Scientist: The target is the designed protein DA05R1: ADENIAKFEKAYKKAEELNQGELMGRALYNIGLEKNKMGKAREAAEYFFRAAIVFYKEHDTDGLRRAAKSLKEAITAIPEEEGRKEAKEMAKKAEEWLQAEQNN

The starting design is a helical minibinder: MSPEEFRELLRLYRETERVFREFVNHPNVSDAAKAAARRAFAEQRRELERIRTFPELKWALFELWASLVDSQREMRRVLRAAQ

Here is the predicted structure of the unmutated complex.
């Protein structure tokens, strides 16, 4: 898990240097998946939201849909004292973006 | 807030600033749209300074990040229509 995260972080930095937004979003999403495997649900939600931001900026609706779904699913594993409320707000924002892409 | 997160925020802020400067100087963008963009960017600049002062405000970071993306998306849409 830590080895995979380091590889995805390197991929993110390279994509950022090359201004490849979809690859940046995919790297962040994959880090979120690894954080979920480690039981770090709050961190996973943050990475899924960061991925959603990038996918929305890049008009990558499929990526945004995946990130929004994974973010929503991660919420149930976040203890209330670890920011479940903030994660719900992130998920609501990501869903708003997804609807905007699908309707407009 | 990690240095990586702040660097990402600052990069997006600089991108937004570039689009904003084009937007408010564009002859075919209405004065009302320019005024709205100026208010939004001024608020974003203030939020950036607040986050620099209080780097522990992780939610404020994500809110500003989202605000910058929303603004870029809207300004680029209007700029394309103004061509």
């Amino acid at each position: 898990a830590d080895e995979n995260i380091a590889k995805f972080e390197k991929a993110y930095k390279k994509a950022e240097e090359l201004n490849q937004g979809e690859l940046m979003g995919r790297a962040l999403y994959n880090i979120g998946l690894e954080k979920n495997k480690m039981g770090k649900a709050r961190e996973a939600a943050e990475y899924f939201f960061r991925a959603a931001i990038v996918f929305y900026k890049e008009h990558d609706t499929d990526g945004l849909r995946r990130a929004a779904k994974s973010l929503k699913e991660a919420i149930t594993a976040i203890p209330e004292e670890e920011g479940r409320k903030e994660a719900k707000e992130m998920a609501k924002k990501a869903e708003e973006w997804l609807q905007a892409e699908q309707n407009n | 807030m990690s240095p990586e997160e702040f660097r990402e925020l600052l990069r997006l802020y600089r991108e937004t600033e570039r689009v904003f400067r084009e937007f408010v100087n564009h002859p075919n963008v209405s004065d009302a749209a320019k005024a709205a963009a100026r208010r939004a960017f001024a608020e974003q600049r203030r939020e950036l300074e607040r986050i620099r002062t209080f780097p522990e405000l992780k939610w404020a970071l994500f809110e500003l990040w989202a605000s910058l993306v929303d603004s870029q998306r809207e300004m680029r849409r209007v700029l394309r229509a103004a061509q």

What is the site like?

Colleague: It is mostly helical, with the target's F49, I53, Y56, M90 and W97 among charged residues such as E16, E46, R50, K57, K93 and E101. The binder meets it with helices 1 and 3. All structures and outcomes here are computed, with no affinity measured.

Scientist: What does K58M do? The binder's K58, in helix 3, forms a salt bridge with the target's E46.

Colleague: It is predicted to be very harmful, leaving no reliable bound pose. Methionine keeps the length but loses the charge, which probably strands E46 without a partner.

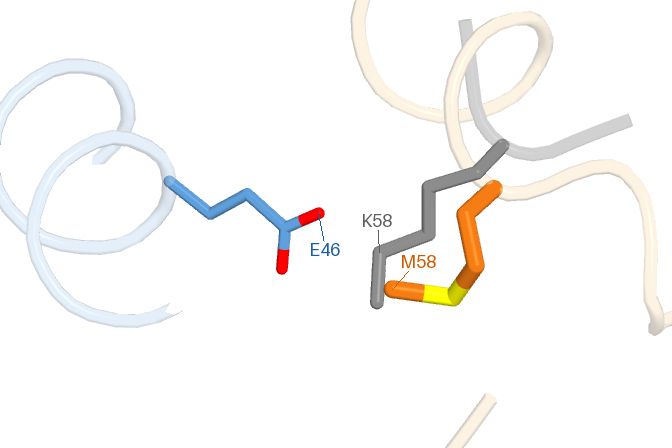
K58M beside the target's E46, with the old side chain gray, the new one orange and target residues blue. Only one of the repeated predictions is pictured each time, with dashes for its possible hydrogen bonds; a bond that most other predictions lack is treated as absent in the text.

Scientist: One turn along, F62 rests against the target's E46, F49 and R50. What about F62H?

Colleague: By the model, that variant is far less likely to bind, and its position is uncertain. A smaller, more polar ring may fill this patch poorly.

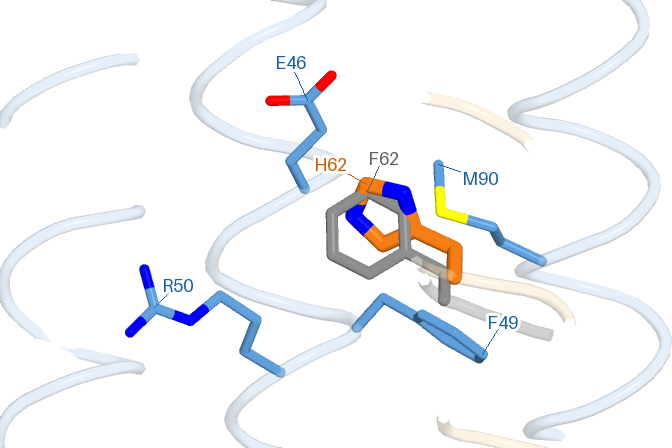
F62H with the target's E46, F49, R50 and M90.

Scientist: And F62R, replacing the same ring?

Colleague: The calculation strongly disfavors it and finds no dependable pose. Arginine could pair with the target's E46, but would also approach R50's positive charge. Both swaps suggest a need for a nonpolar ring.

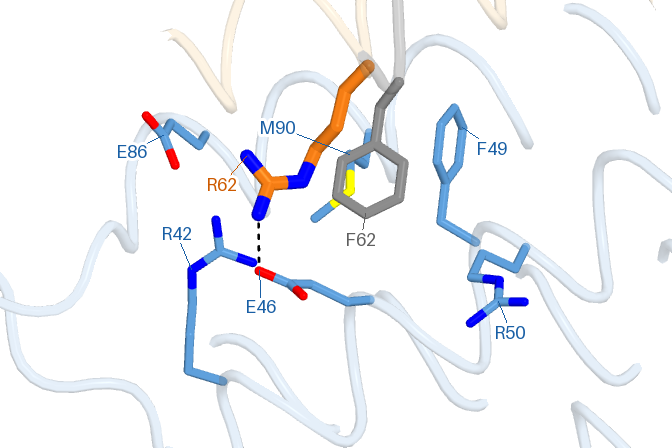
F62R among target residues including E46, F49 and R50.

Scientist: In helix 1, E15 makes a salt bridge to the target's K57. How does E15H fare?

Colleague: It is predicted to destabilize the complex greatly, with no trustworthy pose. Histidine is shorter and mostly neutral, so it presumably cannot replace that charge pair.

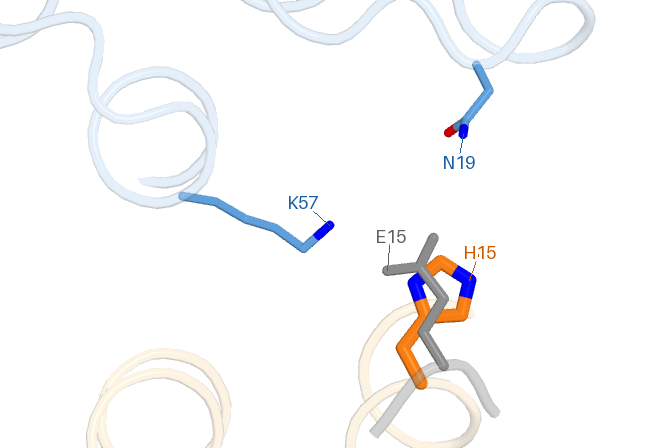
E15H near the target's N19 and K57.

Scientist: W59, in helix 3, lies against the target's E86, E89 and M90. What happens with W59Y?

Colleague: The variant is less likely to bind, by the model. Tyrosine keeps both glutamates but loses M90, and the binder's R73 leaves the target's H59. The smaller ring or its hydroxyl could be responsible.

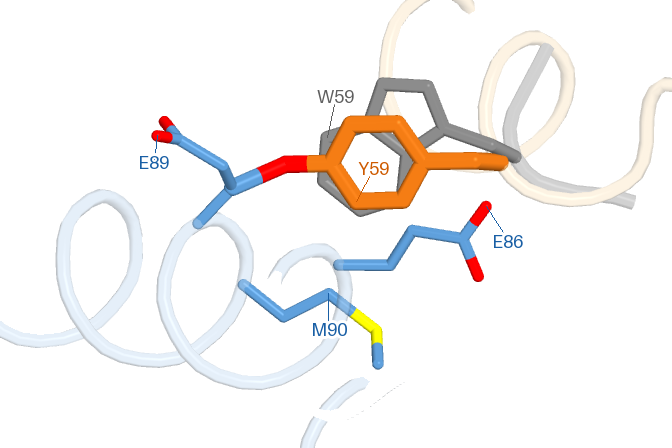
W59Y with the target's E86, E89 and M90.

Scientist: E8, in helix 1, only grazes the target's Y12 and E16. What about E8Q?

Colleague: It is predicted to be harmless, with no gain, so the starting design stays. Glutamine just brushes the target's Y12, R50 and V54. Removing the charge apparently achieves little by itself.

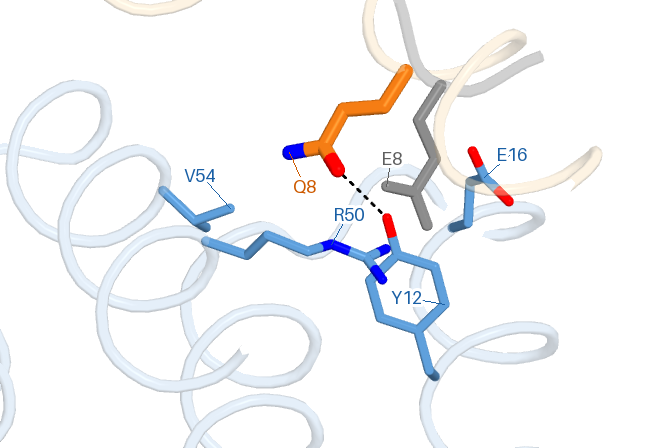
E8Q with the target's Y12, E16, R50 and V54.

Scientist: And E8M, at that same lightly touching position?

Colleague: The calculation favors it, making this the best design so far. Methionine nestles against the target's R50 and I53. Since glutamine made no difference, the gain probably comes from nonpolar packing. It comes despite the binder's R11 losing its salt bridge to the target's E16, F62 leaving R50, R73 leaving H59, and E5 nearing the like-charged E46.

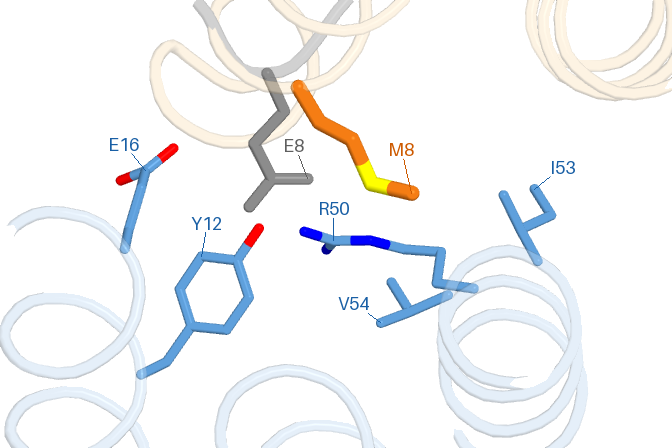
E8M among target residues including R50, I53 and V54.

Scientist: On that design, take E4Q/L12F/R73K. In helix 1, E4 packs and hydrogen-bonds with the target's Y12 and pairs with R50, while L12 touches K57. In helix 3, R73 lies on the target's Y56, hydrogen-bonds to its backbone and pairs with E101.

Colleague: Together they are predicted to be very harmful, and no convincing pose emerges. Lost charge at binder position 4, extra bulk at 12 or a shorter side chain at 73 could each contribute.

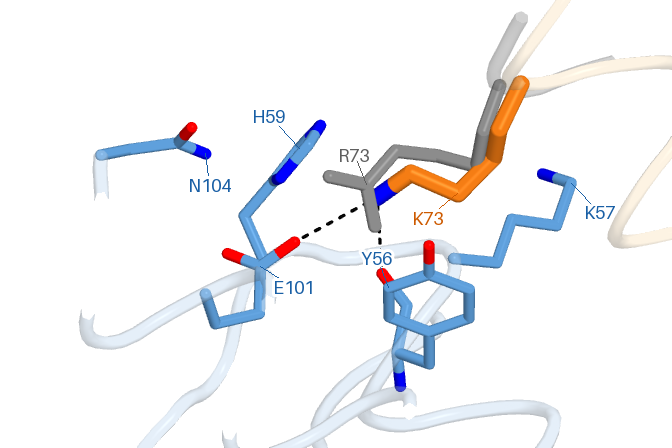
R73K among target residues including Y56, H59 and E101.

Scientist: What about E47D/T53A/E63Q? The binder's E47 and T53 are in helix 2, E63 is in helix 3, and none steadily touches the target.

Colleague: The set is predicted to stabilize the complex and becomes the best design so far. The new residues make no steady contact either, but the binder's V69 gains the target's I53, and R73 regains H59. The effect seems indirect, and no single swap can be credited.

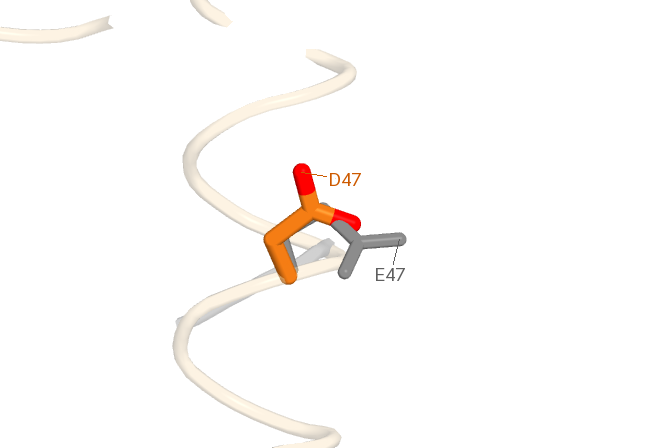
E47D, with no target residue close enough to be drawn.

Scientist: Now K58M/D70H/Q72E, all in helix 3. K58 pairs with the target's E46, D70 pairs with K93 and hydrogen-bonds to W97, and Q72 skims K57.

Colleague: By the model, binding becomes far less likely, with no reliable pose. K58M was already very harmful alone, so this says little about the other swaps.

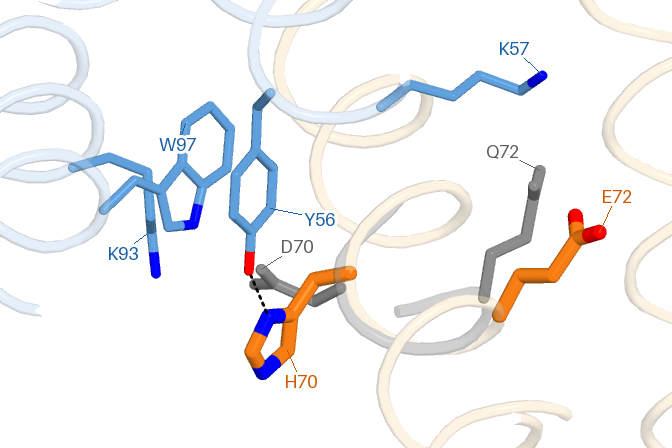
D70H and Q72E with the target's Y56, K57, K93 and W97.

Scientist: W65, also in helix 3, sits against the target's R50 and I53. What does W65M do?

Colleague: It is predicted to be helpful, and this is now the best design so far. Methionine keeps only I53, but the binder's F62 returns to the target's R50, K58 packs against E46, and R11 against E16. A slimmer, flexible side chain may let its neighbors settle closer.

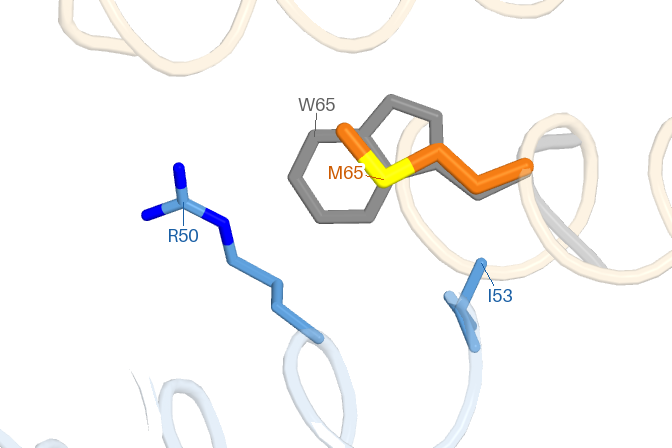
W65M with the target's R50 and I53.

Scientist: Consider E5R/D70N/R73K. E5, in helix 1, is near the target's like-charged E46. D70 holds the target's K93 and W97, and R73 contacts Y56, H59 and E101.

Colleague: The calculation disfavors this variant. R5 trades one repulsion for another, now with the target's R50. N70 keeps the W97 hydrogen bond but loses the K93 salt bridge. K73 retains its partners, now hydrogen-bonding to H59. The binder's L12 gains the target's I53, while K58 loses its packing on E46. The missing salt bridge is a plausible cost, though it isn't isolated.

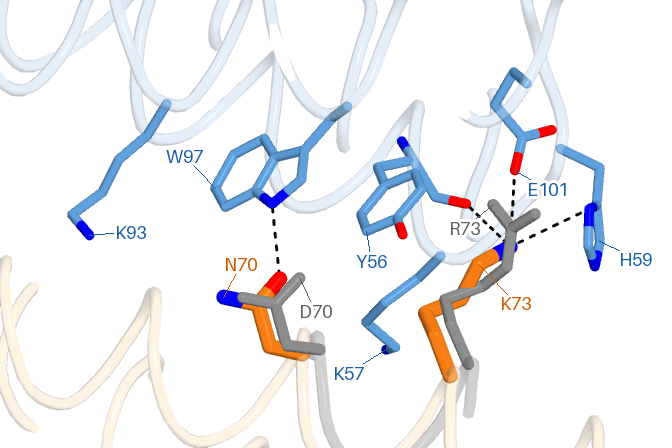
R73K and D70N among target residues including Y56, K93, W97 and E101.

Scientist: And E5R/V69E/D70E? E5 and D70 start as before, and V69, in helix 3, is tucked against the target's I53, Y56, K57 and W97.

Colleague: A large destabilization is predicted, with no credible pose. Burying a charge at binder position 69 is my main suspect, but the other swaps may contribute.

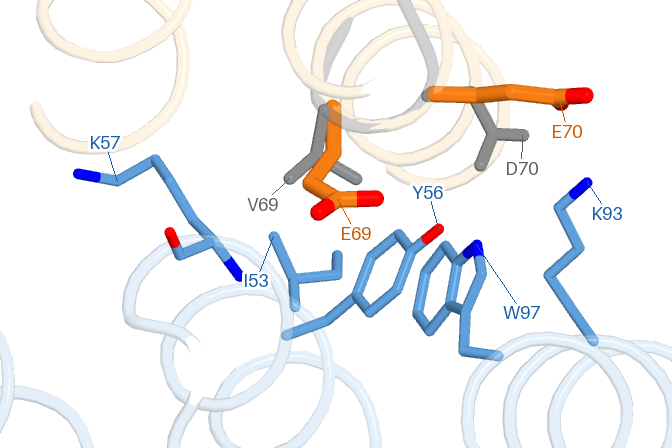
V69E and D70E laid onto the earlier design's pose, with the target's I53, Y56, K57, K93 and W97.

Scientist: How about V19L/A36R/W59F? V19 in helix 1 and A36 in helix 2 have no steady target contact, while W59 covers the target's E86, E89 and M90.

Colleague: The calculation is about indifferent, so these swaps aren't kept. L19 and R36 stay clear of the target, and F59 loses M90 just as tyrosine did. Losing M90 is therefore not always costly. Tyrosine's hydroxyl may have been the trouble, though the accompanying swaps and changed background cloud the comparison.

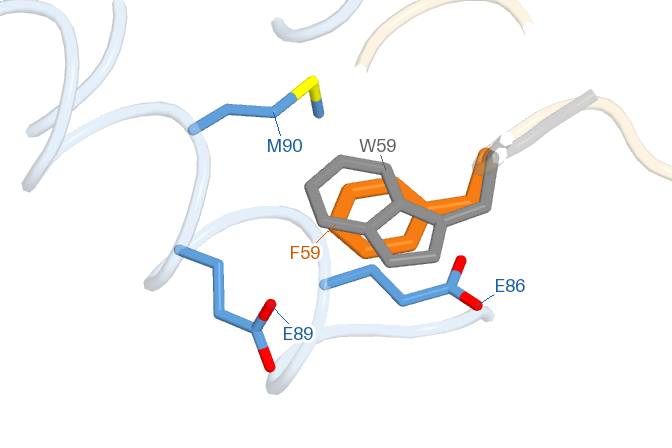
W59F with the target's E86, E89 and M90.

Scientist: The binder's R46, in helix 2, has no lasting contact with the target. What about R46V?

Colleague: It is predicted to be harmless, but isn't carried forward. Valine makes no steady contact either, which probably explains the lack of change.

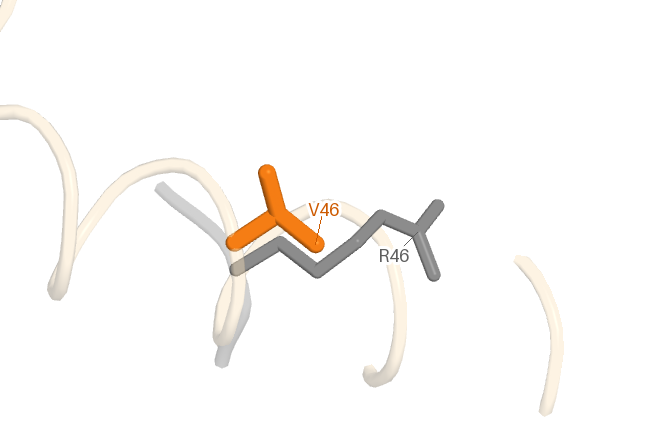
R46V, with no target residue near enough to show.

Scientist: Take E5I/V69N/D70W. E5 is near the target's E46, V69 sits among I53, Y56, K57 and W97, and D70 engages K93 and W97.

Colleague: That variant is much less likely to bind, by the model, and has no settled pose. Again a polar group replaces the binder's V69, while a bulky ring removes D70's charge. Either could matter, and E5I's share is unknown.

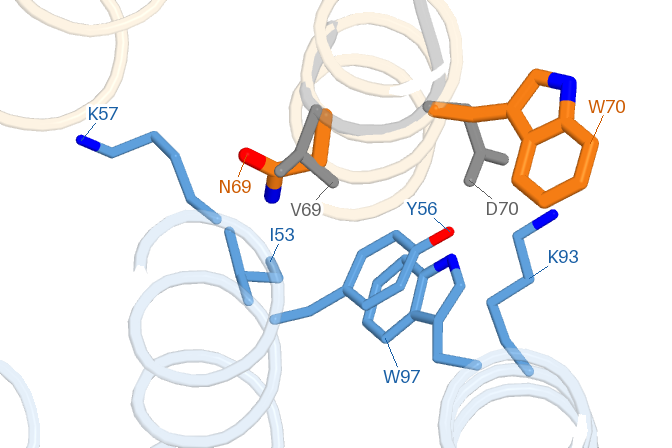
D70W and V69N laid onto the earlier design's pose, with the target's I53, Y56, K57, K93 and W97.

Scientist: What does E43A do? E43 is in helix 2, without a steady target contact.

Colleague: It is predicted neither to stabilize nor to destabilize the complex appreciably, and isn't kept. Alanine also stays off the interface, so this charge seems dispensable.

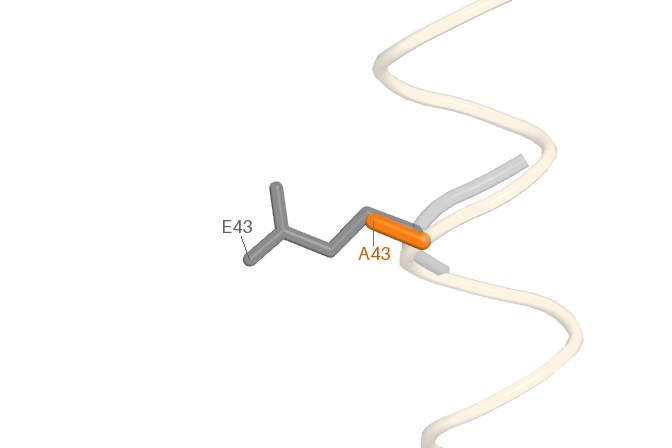
E43A, with no target residue within drawing range.

Scientist: And A42G, at another helix 2 residue with no regular target contact?

Colleague: By the model, binding is about as likely as before, so the best design so far stands. Glycine gains no contact, and although it can loosen a helix, no cost shows here.

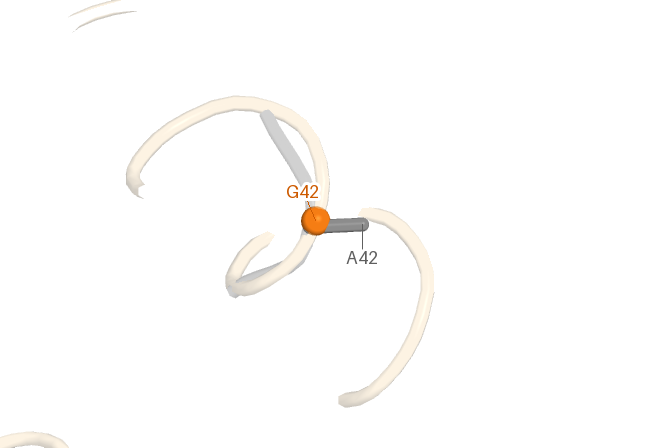
A42G, with no target residue close enough to appear.

Scientist: Which design is best overall?

Colleague: The one carrying E8M/E47D/T53A/E63Q/W65M, which is far more likely to bind than the start, by the model, and has a confidently predicted interface: MSPEEFRMLLRLYRETERVFREFVNHPNVSDAAKAAARRAFAEQRRDLERIRAFPELKWALFQLMASLVDSQREMRRVLRAAQ

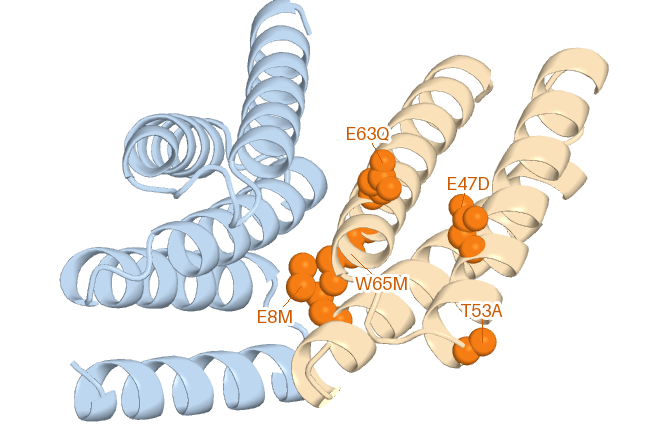
The final complex, with the target pale blue, the binder pale orange and side chains that differ from the start as orange spheres.

Scientist: So what does this target want from a binder?

Colleague: The predictions favor a nonpolar core ringed by matched charges. In the core, they favor methionines at binder positions 8 and 65 against the target's I53, and phenylalanine at 62 against F49. Position 59 suits tryptophan and may tolerate phenylalanine. A small nonpolar residue at 69 appears to suit the target's Y56 and W97, though that evidence comes from combined swaps.

Around the core, the clearest preferences are a positive charge at binder position 58 for the target's E46 and a negative one at 15 for K57. The binder's E4, D70 and R73, pairing with the target's R50, K93 and E101, also look worth keeping, with less certainty.

The calculations argue against breaking those pairs, putting polar or charged groups at binder positions 62 and probably 69, and using tyrosine at 59. Bulk is no guarantee, as position 65 shows, and single swaps in helix 2 change little.